# Designing a minibinder against HybE

The target is HybE, a [NiFe]-hydrogenase assembly chaperone from Pseudomonadota.

Target sequence: MSDKAPTSWQFDPASALMQRCSAMSEGLPVNPALTAEVCWCVKERGDWLAGGIAPGFVRIFLLPGGGELWGDIPLGQQRYLALGSMDWRFVAAHDSELGDYQYVDLVQPISQVLGMAAARLLVGDARLALGLGAPVAVVGDEPRQPVSRRGFLRALSGRR

Starting binder sequence: MSELEEFFRRVEGKSREEQVRLLKELLRRRFGVSEEEFEELERRFGKGFYDGLFFLLRLNTILGRPSRENVVDEAFARVERRQ

Here is the predicted structure of the unmutated complex.
């Protein structure tokens, strides 16, 4: 009899995520100036969002908590979530210890990040950009942001 | 020192309210954004759009972009290409 079920985190997953960040960097280009750190982890609409740093990445994580923000998609596929004032492209992944999760890479290539101080600032700004507590919508496979980043910048630049 | 690097140096350690004030000063001075335009952006998208812009400007600083007047456009263009 199988006892496997989809993982749903009833409690703050930050410590578990912290323990896996170095393993998640395996097979990625690494930046030796970076070490594993979970900068924040919060429950949003019943699911978990976290900002994390590792030698291979600077990421936002989404972990299922049984809430409305999580939606299953096939491993390796992507979807957009409207959070705060932006659309965020989440990619589906799996970890042998955490189960299914989704993530956004905040910066590529990882070699451009000078060190932990820069990574922490980027992750901190991302927390605010996610607009914790703001209404959210699942936008499917393509962005449906009310104004594109390009449209916003064109309006400002066109005023020259 | 680039204009974005100088901006982020000026905002370091300040309250978010003061950081947004300094961002709006940058937008007025370098891009000619009027108070009417700030009001329209805030009405349409809420004040949270400044947080999104901060994130994108920080990303551009990390990526070492030129400090010329189109650096914000370049930050958005690179993020869009990654999608």
């Amino acid at each position: 009899m199988s006892d496997k079920a989809p993982t749903s985190w009833q409690f703050d997953p930050a410590s578990a995520l912290m323990q896996r960040c170095s393993a998640m960097s395996e097979g990625l280009p690494v930046n030796p100036a970076l070490t594993a750190e979970v900068c924040w982890c919060v429950k949003e609409r019943g699911d978990w969002l976290a900002g994390g740093i590792a030698p291979g990445f600077v990421r936002i994580f989404l972990l299922p908590g049984g809430g409305e923000l999580w939606g299953d998609i096939p491993l390796g596929q992507q979807r957009y979530l409207a959070l705060g004032s932006m659309d965020w492209r989440f990619v589906a992944a799996h970890d042998s210890e955490l189960g299914d999760y989704q993530y956004v890479d905040l910066v590529q290539p990882i070699s451009q990040v000078l060190g932990m101080a820069a990574a922490r600032l980027l992750v901190g700004d991302a927390r605010l950009a996610l607009g914790l507590g703001a209404p959210v919508a699942v936008v499917g496979d393509e962005p449906r942001q009310p104004v594109s980043r390009r449209g916003f910048l064109r309006a400002l630049s066109g005023r020259r | 020192m680039s204009e974005l690097e100088e901006f982020f140096r000026r905002v370091e350690g300040k309250s978010r309210e003061e950081q947004v004030r300094l961002l709006k000063e940058l937008l007025r001075r370098r891009f000619g954004v009027s108070e009417e335009e700030f009001e329209e952006l805030e009405r349409r998208f809420g004040k949270g759009f400044y947080d999104g812009l901060f994130f994108l400007l920080r990303l551009n600083t990390i990526l070492g972009r030129p400090s010329r007047e189109n650096v914000v456009d370049e930050a958005f263009a690179r993020v869009e290409r990654r999608q």

All the structures and binding effects we discuss come from computation, and none has been measured.

## Binder helix 4 and its neighbors

We begin with isoleucine 62 to tyrosine and arginine 82 to leucine. Binder Ile62 rests against target Val113 and Leu122, while Arg82 has no lasting contact. Computed binding goes down sharply, and no reliable pose emerges. Tyrosine may be too bulky here, though either substitution could be responsible. The starting design remains our template, the design we modify and compare against.

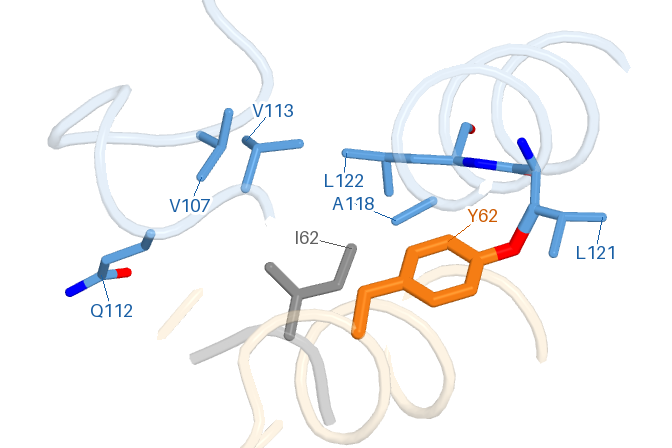
Isoleucine 62 to tyrosine near target Val113 and Leu122, with the old side chain gray, the new one orange and target residues blue. In every panel, a dashed line is a polar contact in that particular model; the text counts only contacts that most of the models share.

Next come leucine 26 to valine, leucine 41 to isoleucine and valine 79 to alanine. Only Leu41 reaches the target, grazing Leu156. Together they are computed to be favorable, and this becomes the template. The binder shifts: its Ala79 brushes target Ser85, its Arg16 forms a salt bridge with target Asp125, and its Phe49 leaves target Phe152. The gain may come indirectly from this repositioning.

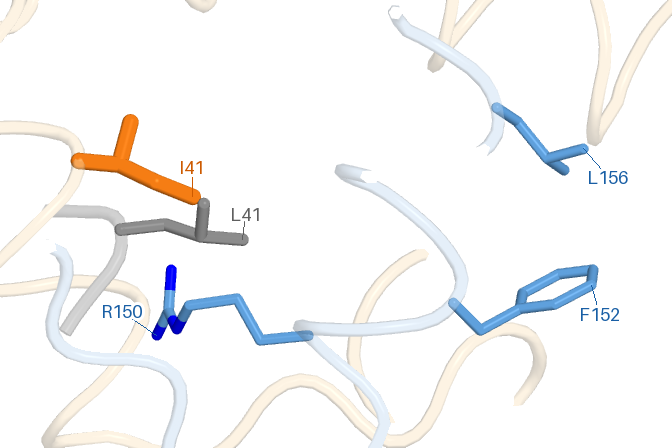
Leucine 41 to isoleucine, with target Arg150, Phe152 and Leu156.

Now take glutamate 37 to glutamine, leucine 63 to valine and glutamate 80 to aspartate. Leu63 lies against target Val107 and Gln112; neither glutamate has a steady partner. Computed binding goes down. Val63 keeps both contacts, while Gln37 and Asp80 skim target Ala155 and Arg149 in a shifted pose. These contacts offer no clear explanation.

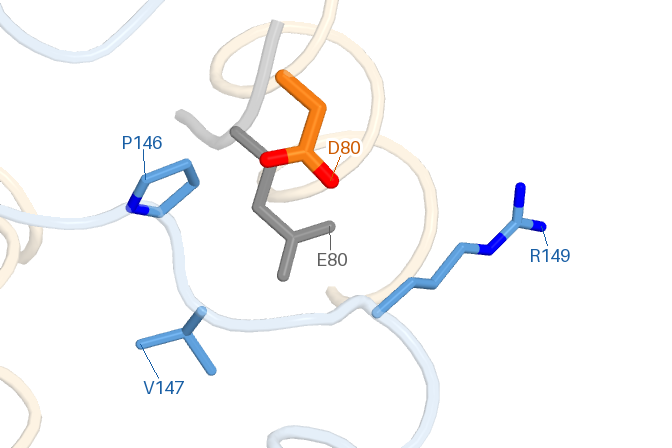
Glutamate 80 to aspartate near target Pro146, Val147 and Arg149, with the old binder overlaid on the new pose.

## Around the target's Ser85 loop

This variant combines aspartate 51 to glutamate with alanine 79 to isoleucine. Asp51 leans on target Leu128, and Ala79 just reaches target Ser85. The pair is predicted to be very damaging. Glu51 still meets Leu128, Ile79 now presses on Ser85, and the pose moves. Perhaps the larger side chains push the binder out of place.

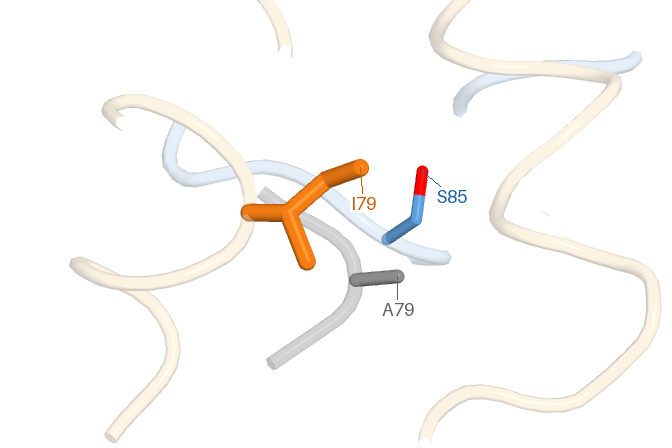
Alanine 79 to isoleucine beside target Ser85.

Consider phenylalanine 38 to tyrosine with glycine 52 to aspartate. Phe38 makes no steady contact, and Gly52 lightly touches target Ser85, Met86 and Ala129. Computed binding goes down steeply, leaving no dependable pose. One plausible cause is a charge forced into a tight, largely nonpolar space.

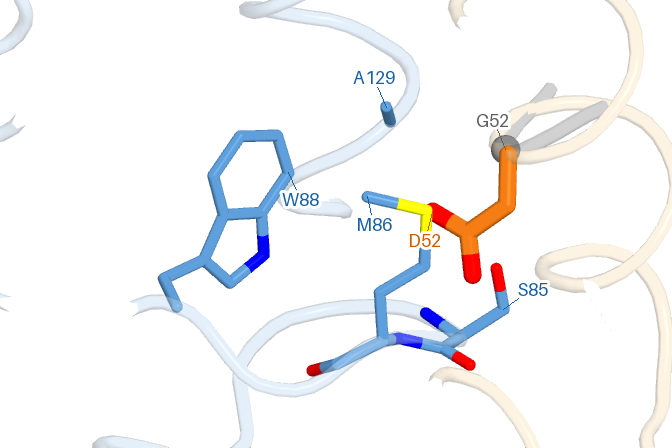
Glycine 52 to aspartate, overlaid on the template's pose near target Ser85, Met86, Trp88 and Ala129.

We turn to isoleucine 41 to arginine and arginine 78 to glutamate. Ile41 has no regular partner. Arg78 lies against target Met86 and holds target Asp87 through a salt bridge and a hydrogen bond to its backbone. The combination is computed to be unfavorable. The pose shifts, and neither new residue holds a contact. Glutamate probably contributes, since it would repel Asp87.

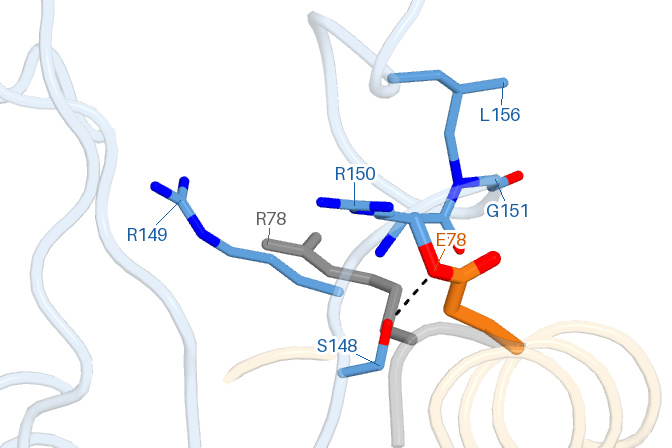
Arginine 78 to glutamate, with the old binder overlaid on the new pose and target Arg149, Arg150 and Leu156 drawn.

## Along the target's Leu122 helix

Here we have glutamate 40 to alanine, isoleucine 62 to methionine and glutamate 80 to asparagine. Glu40 grazes target Gln145, Ile62 meets target Val113 and Leu122, and Glu80 has no steady partner. This set is predicted to be damaging. Met62 trades Val113 for Ala118, and binder Arg58 loses target Leu122 as the pose moves. Compact, branched isoleucine may fit better than flexible methionine.

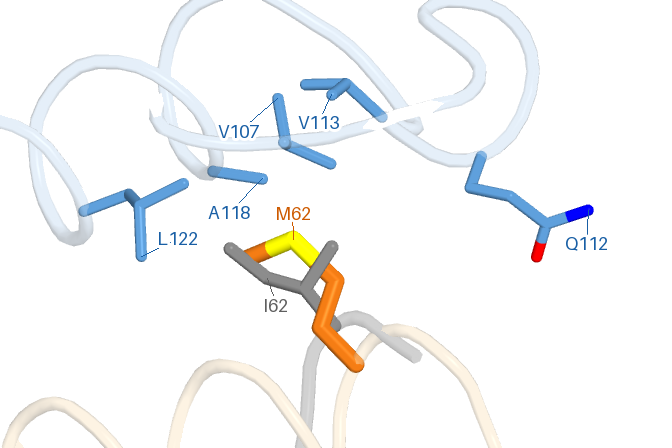
Isoleucine 62 to methionine among target Val113, Ala118 and Leu122.

Next are phenylalanine 55 to isoleucine and arginine 78 to leucine. Phe55 nestles among target Trp88, Leu106, Leu122, Asp125, Ala126 and Ala129, while Arg78 engages target Met86 and Asp87. The pair is computed to be strongly unfavorable, with no trustworthy pose. Isoleucine probably underfills the ring's pocket, and leucine cannot form a salt bridge.

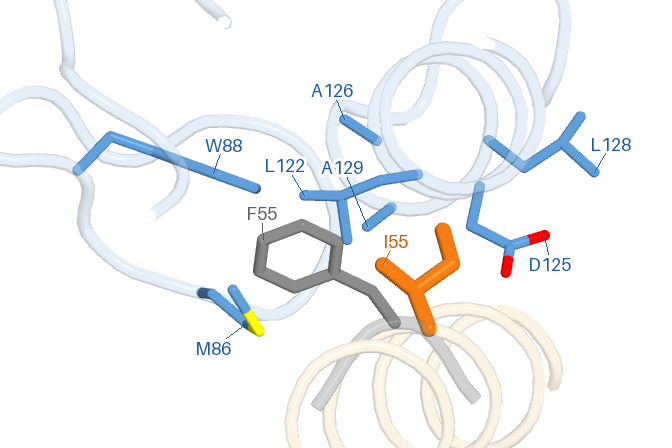
Phenylalanine 55 to isoleucine, overlaid on the template's pose near target Trp88, Leu122 and Ala126.

## The Leu106 and Met86 contacts on the target

Now we pair valine 26 to glutamate with leucine 59 to arginine. Val26 has no stable target contact, and Leu59 sits against target Val107 and Leu122. Computed binding goes up, giving us a new template. Arg59 only brushes target Leu106 and Leu122, Glu26 finds no partner, and binder Phe76 gains target Leu156. The contacts do not readily account for the gain.

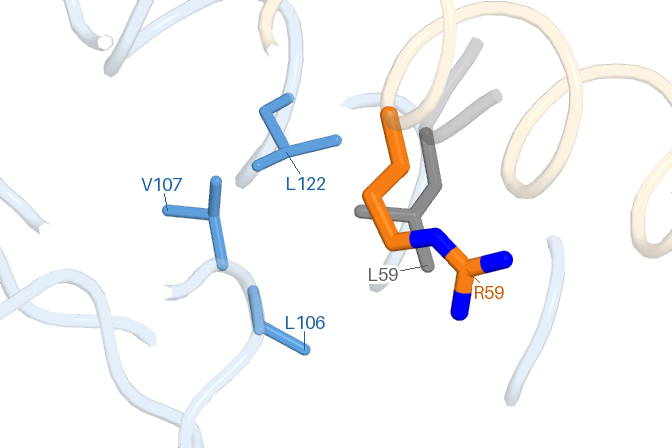
Leucine 59 to arginine beside target Leu106, Val107 and Leu122.

Then come phenylalanine 45 to leucine and glycine 52 to glutamine. Phe45 has no steady partner here, while Gly52 skims target Ser85, Met86 and Ala129. The result is computed to be unfavorable. Gln52 grazes only Met86, and the shifted binder loses a backbone hydrogen bond between its Gly48 and target Ser85. Glutamine may be too long for this close approach.

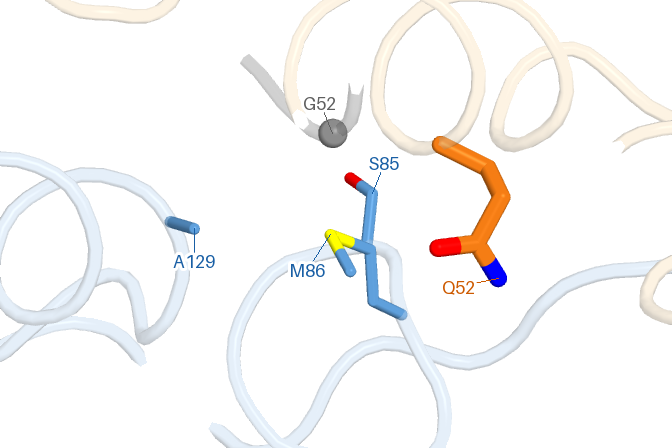
Glycine 52 to glutamine near target Ser85, Met86 and Ala129.

What about arginine 59 to glutamate with alanine 79 to serine? Arg59 lightly touches target Leu106 and Leu122, as Ala79 does target Ser85. Computed binding goes down a long way. Glu59 keeps those light contacts and adds target Val107, and Ser79 even hydrogen bonds to the Ser85 backbone. Negative charge may be poorly suited to a site near target Asp125, though the two substitutions cannot be separated.

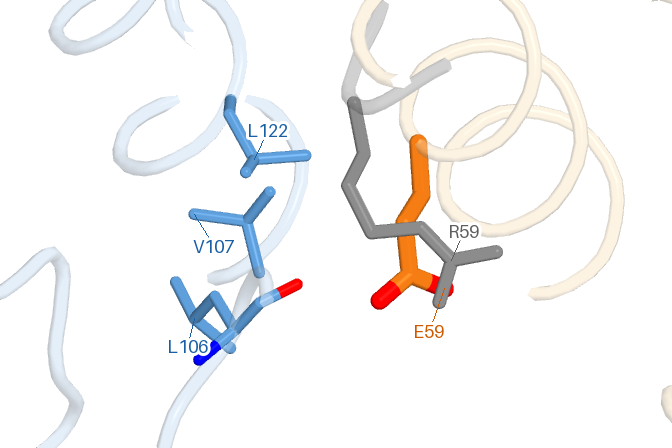
Arginine 59 to glutamate beside target Leu106, Val107 and Leu122.

We move to glycine 52 to alanine and phenylalanine 76 to tryptophan. Gly52 skims target Ser85, Met86 and Ala129, and Phe76 lies against target Phe152, Leu153 and Leu156. These substitutions are predicted to be advantageous, and both enter the template.

Ala52 settles onto Met86, while Trp76 has no steady contact. In the shifted pose, binder Phe49 and Arg59 hydrogen bond to the backbones of target Ser85 and Leu106, respectively, and binder Arg16 releases target Asp125 and Leu128. A methyl group may fill space that aspartate and glutamine overcrowd, and alanine also favors helices. Tryptophan could have helped by changing the pose.

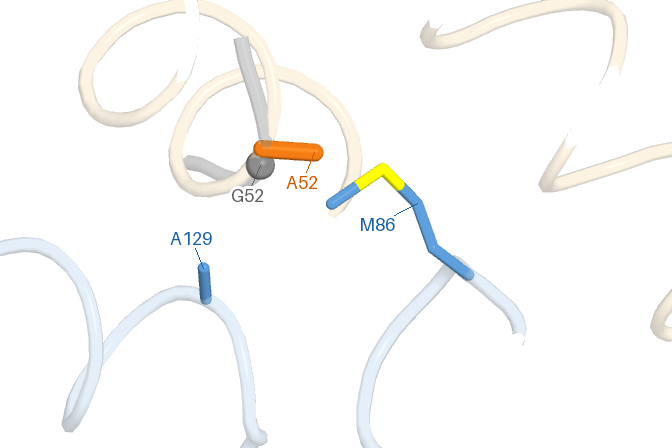
Glycine 52 to alanine near target Met86 and Ala129, with the old binder overlaid on the new pose.

Now consider arginine 59 to lysine, proline 66 to alanine and aspartate 73 to glutamate. Only Arg59 has a steady contact, its hydrogen bond to target Leu106. The trio is predicted to be highly damaging. Lys59 loses that bond, Glu73 meets target Leu153, and binder Gly48 and Arg78 lose backbone bonds to target Ser85 and Asp87 as the pose shifts. Positive charge alone may not replace arginine's reach and hydrogen bonding.

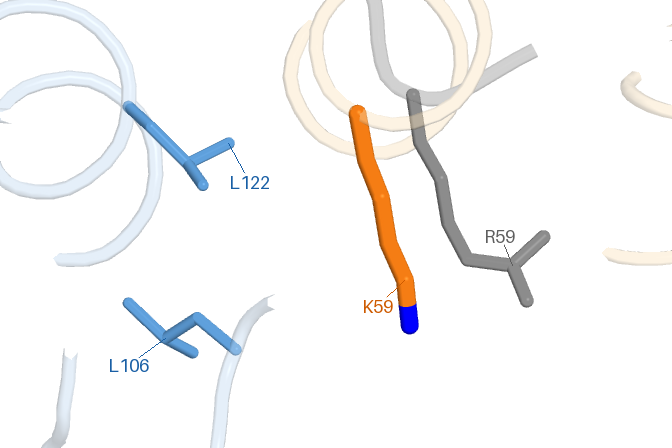
Arginine 59 to lysine near target Leu106 and Leu122, with the old binder overlaid on the new pose.

## The target's pocket beside Trp88

Take phenylalanine 55 to lysine, arginine 58 to methionine and arginine 59 to methionine. Phe55 occupies the pocket, and Arg59 bonds to target Leu106. Arg58 lies along target Leu121 and Leu122 and forms a salt bridge with target Asp125. Computed binding goes down drastically, and no credible pose appears. Burying lysine while removing both arginines' polar contacts is likely costly.

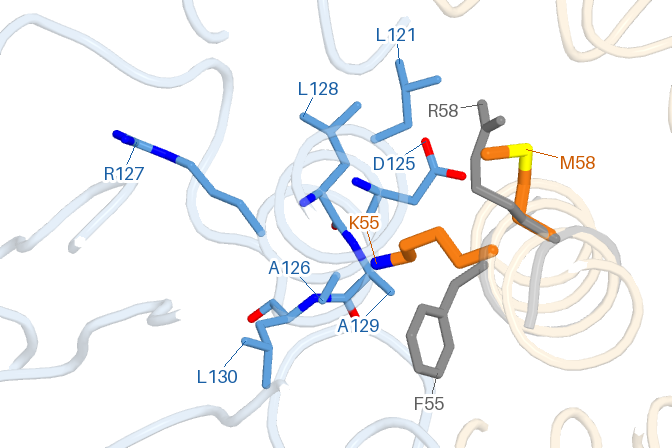
Phenylalanine 55 to lysine and arginine 58 to methionine, overlaid on the template's pose near target Leu121, Asp125 and Ala129.

Another variant carries alanine 52 to aspartate, phenylalanine 55 to alanine and leucine 63 to asparagine. The old residues touch target Met86, the pocket, and target Val107 and Gln112, respectively. This is computed to be very unfavorable, and the pose is uncertain. Alanine would leave the pocket mostly empty, while both polar replacements would weaken hydrophobic packing.

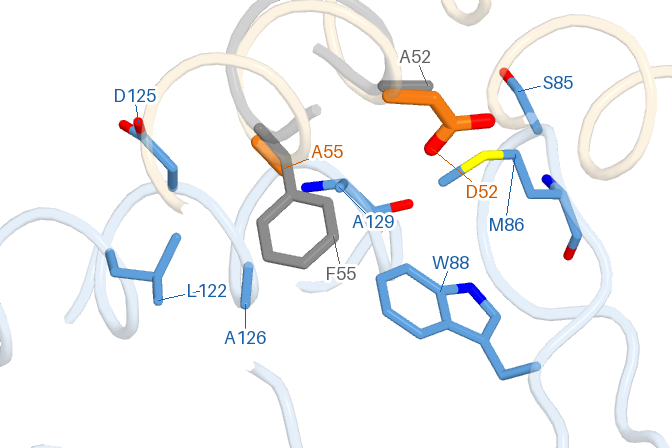
Phenylalanine 55 to alanine and alanine 52 to aspartate, overlaid on the template's pose near target Met86, Trp88 and Leu122.

We come to phenylalanine 49 to methionine, phenylalanine 55 to proline and arginine 58 to glutamate. Phe49 bonds through its backbone to target Ser85, Phe55 fills the pocket, and Arg58 pairs with target Asp125. The set is predicted to be severely damaging and yields no reliable pose. Proline probably disrupts binder helix 4, and glutamate would repel Asp125.

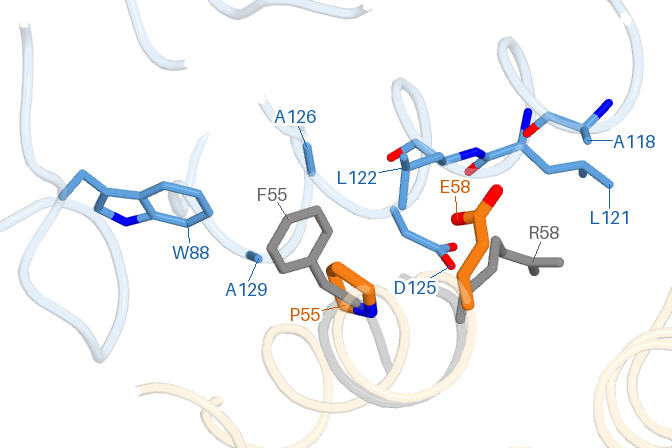
Phenylalanine 55 to proline and arginine 58 to glutamate, overlaid on the template's pose near target Trp88, Leu122 and Asp125.

## What HybE asks of a binder

The best design is the template that gained Ala52 and Trp76, and it also carries Glu26, Ile41, Arg59 and Ala79. Its computed binding is far above the start's, and its interface is modelled with confidence.

Final binder sequence: MSELEEFFRRVEGKSREEQVRLLKEELRRRFGVSEEEFEEIERRFGKGFYDALFFLLRRNTILGRPSRENVVDEAWARAERRQ

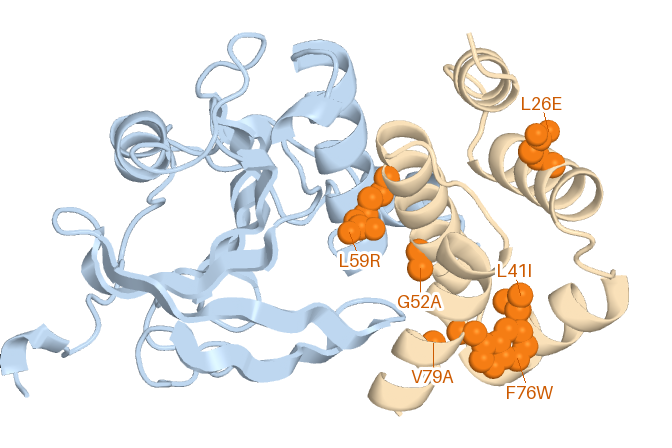
The final complex, with the target pale blue, the binder pale orange and side chains that differ from the start as orange spheres.

Every variant combines substitutions, so preferences at single positions are inferences. The predictions favor an interface built on binder helix 4. Phe55 supplies an aromatic ring for the pocket lined by target Trp88, Leu106 and Leu122. Small Ala52 fits against target Met86, while branched, hydrophobic Ile62 and Leu63 cover the target's Val107, Gln112 and Val113 patch.

Around this core, they favor arginines: binder Arg58 pairs with target Asp125, Arg59 reaches the target's Leu106 backbone, and Arg78 and Arg81 pair with target Asp87. Hydrogen bonds from binder Gly48, Phe49 and Arg82 secure the target's Gly84 and Ser85 loop.

The predictions argue against replacing the ring at binder position 55, putting aspartate or glutamine at 52, or enlarging Ala79 in the current pose. They also disfavor lysine at 59 and negative charge at 58, 59 or 78.